A nanobody against a Spirochaetota nucleotidyltransferase domain protein

A phenylalanine on a helix is the landmark of this site, with leucine and methionine further along the helix and a strand bearing acidic side chains nearby. The target is a polymerase beta nucleotidyltransferase domain-containing protein from Spirochaetota, possibly just one domain of it. All structures and binding effects here are computed, not measured.

Target sequence: MDIDISRVREFLREKQARRRSRLEERLKQAQEDAGRIIEHFGRRYSPRRIYQWGSLVETRNFSEISDIDIGVEGLSGPEQYFAMLGDAMSMTRFPVDLLELDKLGAETADHIRRRGRLVYERPAAG

Starting nanobody: QVQLQESGGGLVQAGGSLRVSCAASGRLNRYTLLAWFRQAPGKEREFLAAMSGYGQIWYGDSVRGRFTISRDYAKNSVDLQLDGLRPEDTAVYYCAANTFENYGLEVELYEYWGQGTQVTVSS

Folding the sequences together gives this model.
């Protein structure tokens, strides 16, 4: 008795297609939430710069457990950081990693700037 | 559940240095803040420094560059280097943890506390 290889292969292909479709929808939702969060940060807090990084930027790495990864520069103080984190967590169901780049080690911050995408920059002041 | 254990306190002359360490264990996550406070006799607890699970650092105003917080990943500890010590730095130094449900640096937001380590600075 031989196993029908083509039926097994078709089943696996369909299973992979359904997983890809669910991941694509999840990625779209995370990107929409991240966009709303970044816009809110720029409008309410006016940080110097905001970077988006991680699997929302390098989307081939996106998975069911992926986070929204945001780096910021130029906050006025710790109260602003914690307010921003609280706001972000209320605006999405995805886990949020909010990092102040100017409070990290230089190598880590530089890595995020290189692999990330600059998505907001404070307008120049006179 | 978070458990915190301070060490490294002692007697030191004015102008000297001391390193206090906080060993943390239990349920920690990326949002957990580990912080150092101190309490001098008859005074309220004062925020000195905090570090997030990502290595982000915040200092209290009174520190003014004399104290440095750092992480020792080998010991899983958060240490506070105390330099330029003065008699008014005499206090019990406490390690504390603030979970992701309590965001901020204010003493009232810290749910877990160590027993404290005494630092005494003689003139």

Numbering is sequential along each chain, with no antibody scheme. In the starting model, the binder's Leu33 (CDR1), Trp58 (CDR2), Tyr103 and Leu105 (both CDR3) surround that phenylalanine, the target's Phe82, while the binder's Arg30, Tyr31, Tyr54 and Gln56 reach the strand from Val96 to Glu100. Each variant is made from, and compared with, the best design so far, called the parent sequence.

1. With W58I in CDR2, predicted binding comes out far weaker than for the parent sequence. The tryptophan lies against the target's Pro78, Tyr81, Phe82 and Lys103 and hydrogen-bonds to Glu100. The variant cannot be placed reliably on the target. Isoleucine is hydrophobic too, but it has neither the broad face of the indole nor its hydrogen-bond donor, and either loss could matter.

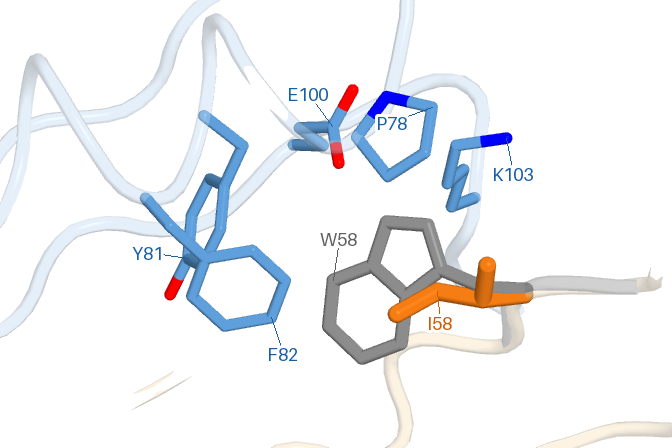
W58I laid onto the parent's pose near the target's Pro78, Tyr81, Phe82, Glu100 and Lys103, with the old side chain gray, the new one orange and target residues blue. Dashes in these pictures mark polar contacts in a single prediction; the discussion ignores those that don't recur across predictions.

2. The pair L33D/Y54R is predicted to bind much more loosely than the parent sequence. The binder's Leu33 rests on the target's Phe82, while its Tyr54 hydrogen-bonds to Asp97 and packs against that residue and Leu99. No convincing complex emerges. A carboxylate against an aromatic ring is the likelier problem, since arginine could plausibly suit Asp97, but this variant cannot separate the two.

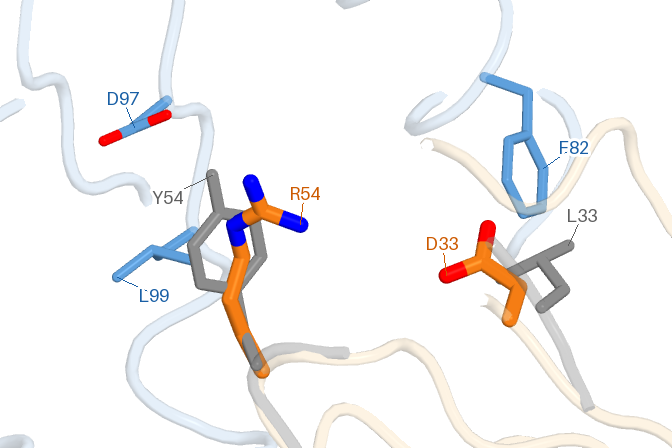
L33D/Y54R laid onto the parent's pose, with the target's Phe82, Asp97 and Leu99.

3. If Y54R/F100L is introduced, binding is expected to stay about the same. Arg54 gives up the tyrosine's packing but forms salt bridges with the target's Asp67 and Asp97, apparently an even trade. Position 100 in CDR3 makes no consistent contact as either phenylalanine or leucine. That arginine is tolerated here points to Asp33 as the trouble in the previous variant. The parent sequence is kept.

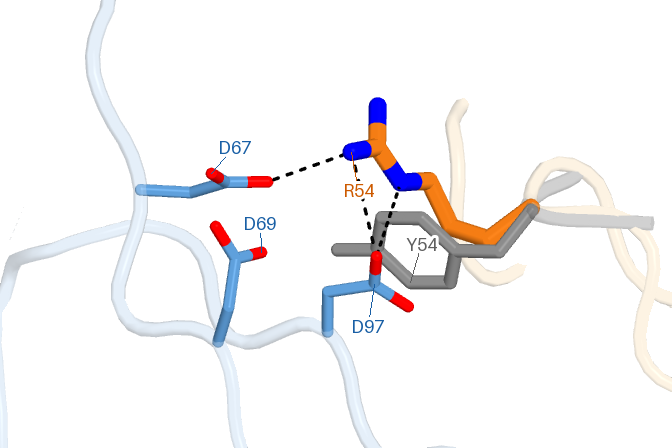
Y54R, with the old binder laid onto the new pose, beside the target's Asp67, Asp69 and Asp97.

4. With R30L/L33R, both in CDR1, modelled binding is far weaker. In the parent sequence, Arg30 forms salt bridges with the target's Asp67 and Asp97. The variant, whose position on the target is uncertain, removes the charge from that acidic pair and puts one where leucine met Phe82. Either mismatch could account for the result.

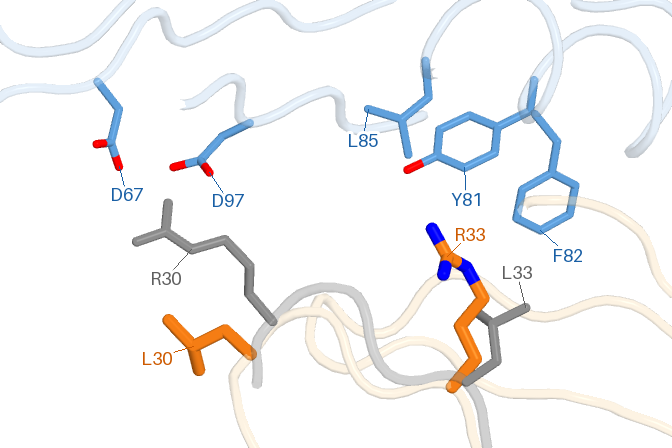
R30L/L33R laid onto the parent's pose, with the target's Asp67, Tyr81, Phe82, Leu85 and Asp97.

5. For L33F/Y103P, the prediction is a much looser complex. The binder's Tyr103 covers the target's Phe82, Leu85 and Met89 along the helix. Proline cannot span that surface and restricts the CDR3 backbone, while phenylalanine at 33 may crowd Phe82. With no dependable model of the variant bound, both explanations remain inferences.

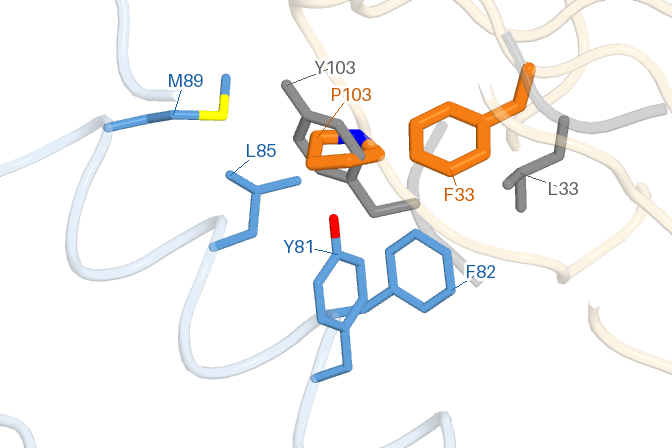
L33F/Y103P beside the target's Tyr81, Phe82, Leu85 and Met89.

6. If G104S/L105N goes into CDR3, binding is expected to weaken greatly. The binder's Gly104 only grazes the target's Phe82, but Leu105 sits against both Pro78 and Phe82. No well-defined binding mode remains. Asparagine is a polar partner for those nonpolar rings, and the loop may also need the backbone freedom of glycine.

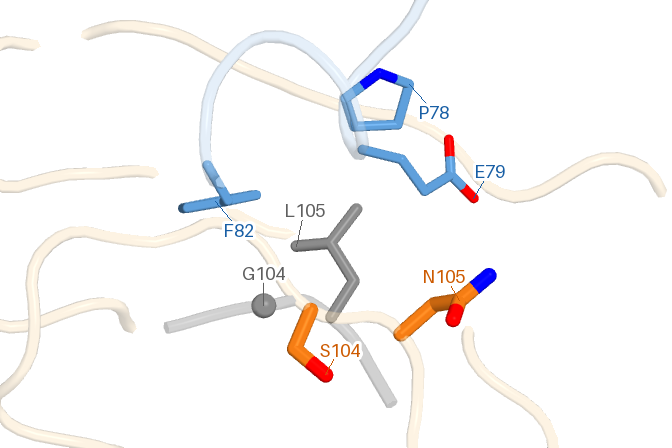
G104S/L105N laid onto the parent's pose, with the target's Pro78, Glu79 and Phe82.

7. With Y103V/G104A, computed binding again comes out far weaker, and the nanobody has no reliable placement. Both new side chains are nonpolar, so hydrophobicity alone does not seem enough for this part of CDR3. Valine probably falls short of the tyrosine's reach across the target's Phe82, Leu85 and Met89, and alanine may constrain the turn.

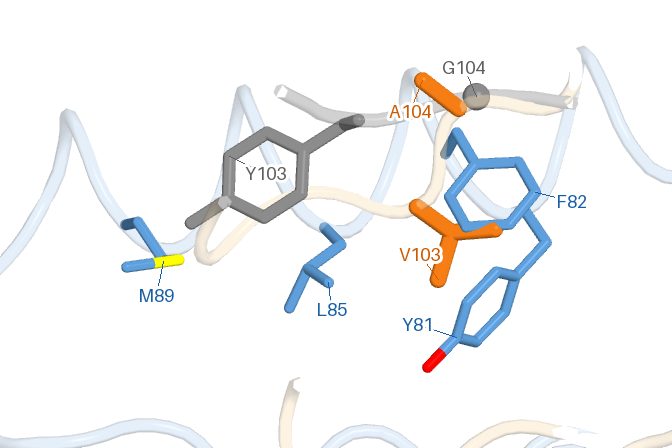
Y103V/G104A laid onto the parent's pose, with the target's Tyr81, Phe82, Leu85 and Met89.

8. Y31F in CDR1 probably binds more loosely than the parent sequence, by the prediction. The tyrosine packs against the target's Leu85 and hydrogen-bonds to the backbone of Val96. The variant's bound geometry is uncertain, but because only a hydroxyl is removed, that bond to the strand is the natural explanation.

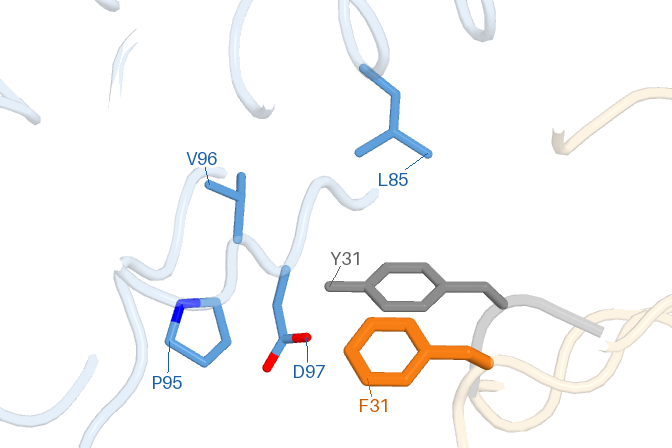
Y31F beside the target's Leu85, Pro95, Val96 and Asp97.

9. If R30K/L33D is introduced, binding is predicted to fall sharply. Lysine retains the positive charge facing the target's Asp67 and Asp97, while aspartate again replaces the leucine on Phe82. No credible complex is found. Asp33 has now accompanied large losses with different partners, which strengthens the suspicion that it suits this nonpolar spot poorly.

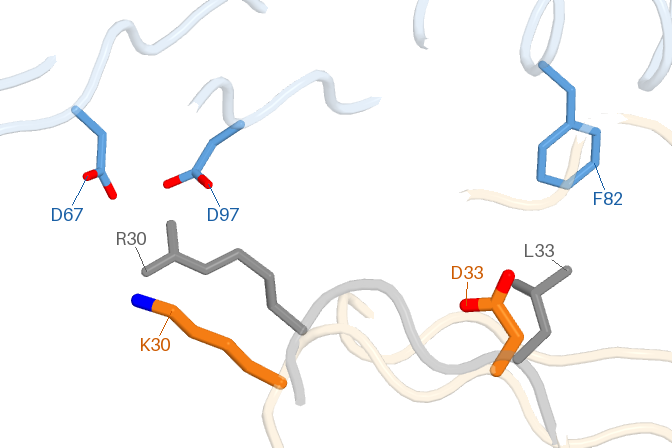
R30K/L33D laid onto the parent's pose, with the target's Asp67, Phe82 and Asp97.

10. With R30K/Y110E, predicted binding comes out stronger, and this variant becomes the parent sequence. Lys30 keeps the salt bridges to the target's Asp67 and Asp97, while position 110 in CDR3 has no persistent contact before or after. The nanobody shifts, however. Its framework Phe47 now meets Pro78, Trp58 reaches Gly77, and Asn98 settles on Phe82. Meanwhile the binder's Trp58 and Tyr103 leave Phe82, and its Leu105 leaves Pro78. The contacts of the substituted residues do not explain this movement, and neither substitution can be credited alone.

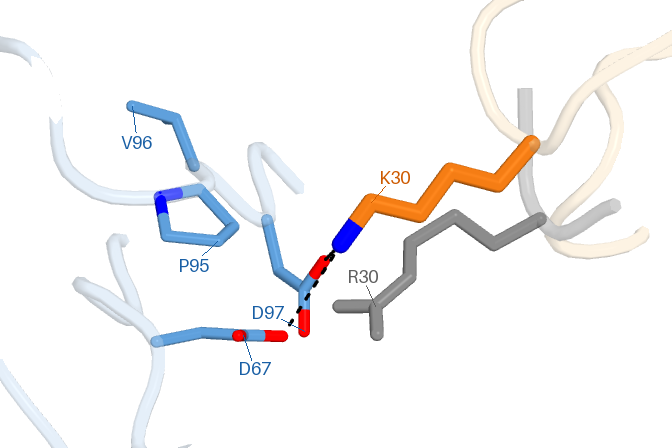
R30K beside the target's Asp67, Pro95, Val96 and Asp97.

11. The CDR3 pair F100Y/V107T is predicted to bind more tightly, and both substitutions are carried forward. In the shifted pose, the binder's Phe100 already lies across the target's Phe82, Leu85, Gly86 and Met89. Tyrosine preserves that packing and adds a hydrogen bond to the backbone of Phe82. Thr107 keeps the valine's contact with Met89 but loses the one with Ser90. The new hydrogen bond looks the likelier source of the gain, although the two changes arrive together.

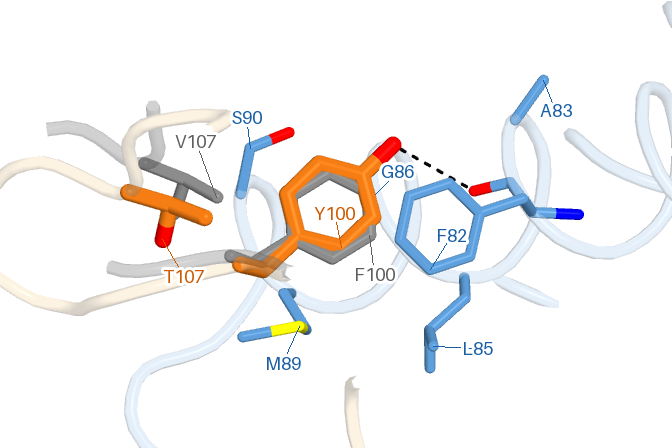
F100Y/V107T against the target's Phe82, Ala83, Leu85, Gly86, Met89 and Ser90.

12. If L33W/Y100R is introduced, binding is expected to weaken greatly. The binder's Leu33 and Tyr100 both bear on the target's Phe82, and with them replaced no trustworthy pose is left. Tryptophan may be too bulky for the leucine's space, and arginine puts a flexible, charged chain where a flat ring lay on a largely nonpolar helix face.

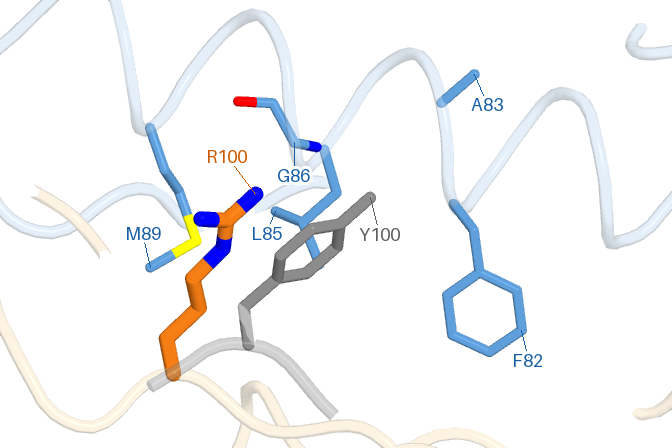
Y100R beside the target's Phe82, Ala83, Leu85, Gly86 and Met89.

13. With Y100F alone, modelled binding comes out weaker. The ring still covers the target's Phe82, Leu85, Gly86 and Met89, but the hydrogen bond to the Phe82 backbone disappears. The binder's Thr107 picks up a hydrogen bond to the Met89 backbone and a contact with Ser90, without making up the difference. This reversal isolates the hydroxyl and supports its contribution to variant 11, so Tyr100 stays.

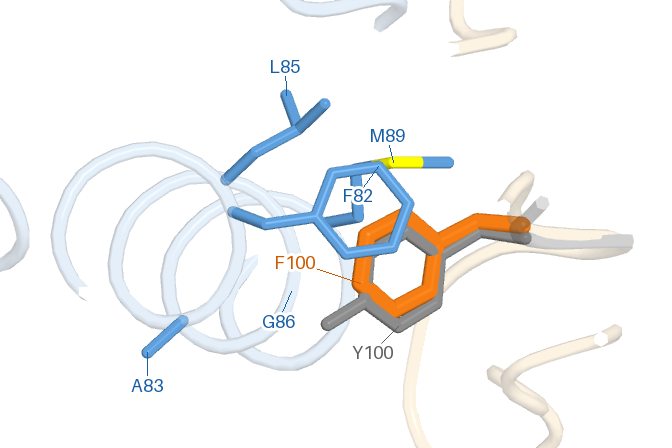
Y100F against the target's Phe82, Ala83, Leu85, Gly86 and Met89.

14. For S52K/Y54L in CDR2, the prediction is much looser binding, with no clear docking arrangement. The binder's Ser52 just brushes the target's Tyr81, and a long, charged lysine may not fit there. Leucine at 54 can offer Asp97 neither the hydrogen bond of tyrosine nor the salt bridge of arginine. Their separate costs are unknown.

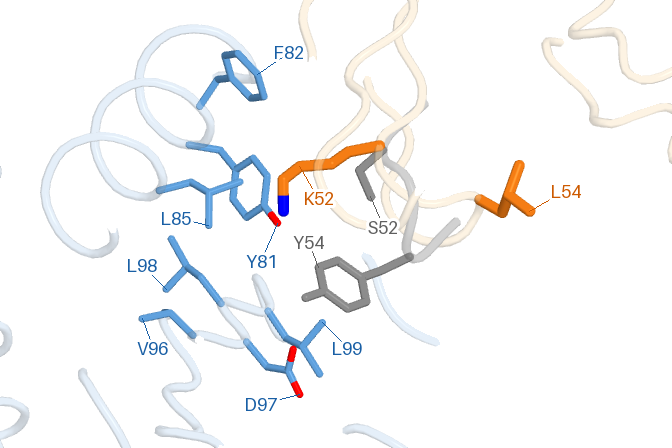
S52K/Y54L laid onto the parent's pose, with the target's Tyr81, Phe82, Leu85 and Val96 through Leu99.

15. If N102K is introduced into CDR3, binding is predicted to improve, and the substitution is kept. The asparagine makes only glancing contact with the target's Met89. Lysine packs against that residue and hydrogen-bonds to the backbone of both Met89 and Thr92. Its length probably lets the aliphatic portion rest on methionine while the amino group reaches carbonyls where the helix gives way to a loop.

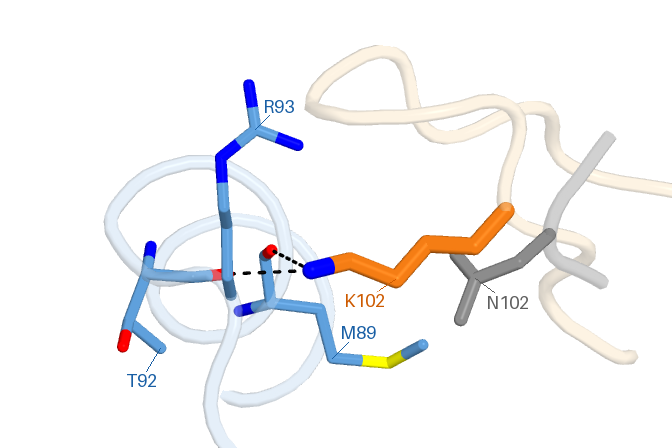
N102K beside the target's Met89, Thr92 and Arg93.

The best design is variant 15, carrying R30K/F100Y/N102K/V107T/Y110E. Its predicted binding is far stronger than that of the starting nanobody, although the modelled interface is only moderately certain.

Final nanobody: QVQLQESGGGLVQAGGSLRVSCAASGRLNKYTLLAWFRQAPGKEREFLAAMSGYGQIWYGDSVRGRFTISRDYAKNSVDLQLDGLRPEDTAVYYCAANTYEKYGLETELEEYWGQGTQVTVSS

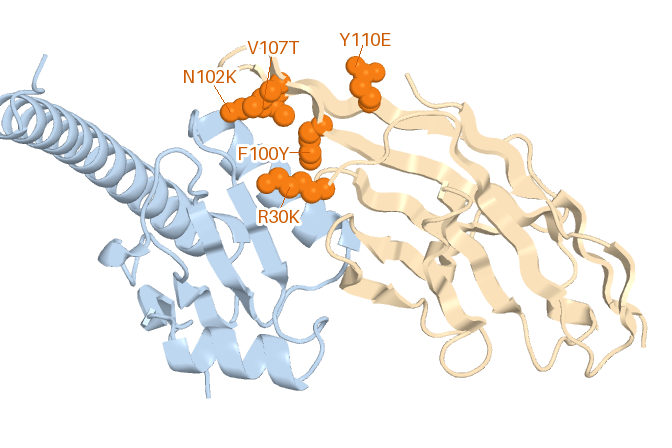
The whole final complex, with the target pale blue, the binder pale orange and side chains that differ from the start as orange spheres.

The predictions favor a binder that covers the target's nonpolar helix face and fastens that packing with hydrogen bonds to the target backbone. The binder's Leu33, Asn98, Tyr100 and Leu109 gather around Phe82, while Lys102 and Thr107 meet Met89. Tyrosine is preferred to phenylalanine at both 31 and 100, apparently for its hydroxyl, and a long hydrogen-bond donor suits 102. At the acidic edge, the models favor a positive charge at binder position 30 for the target's Asp67 and Asp97, and tyrosine or arginine at 54. Position 58 is best left as tryptophan, spanning Pro78 and Tyr81 and bonding to Glu100.

The predictions argue against shrinking that tryptophan, putting charge or extra bulk at 33, or removing the polar groups that face Asp97. They also discourage the changes tried at binder positions 103 to 105, though only in the original pose. Apart from the tryptophan, these cautions rest on paired substitutions, so they are less secure than the single changes at 31, 58, 100 and 102.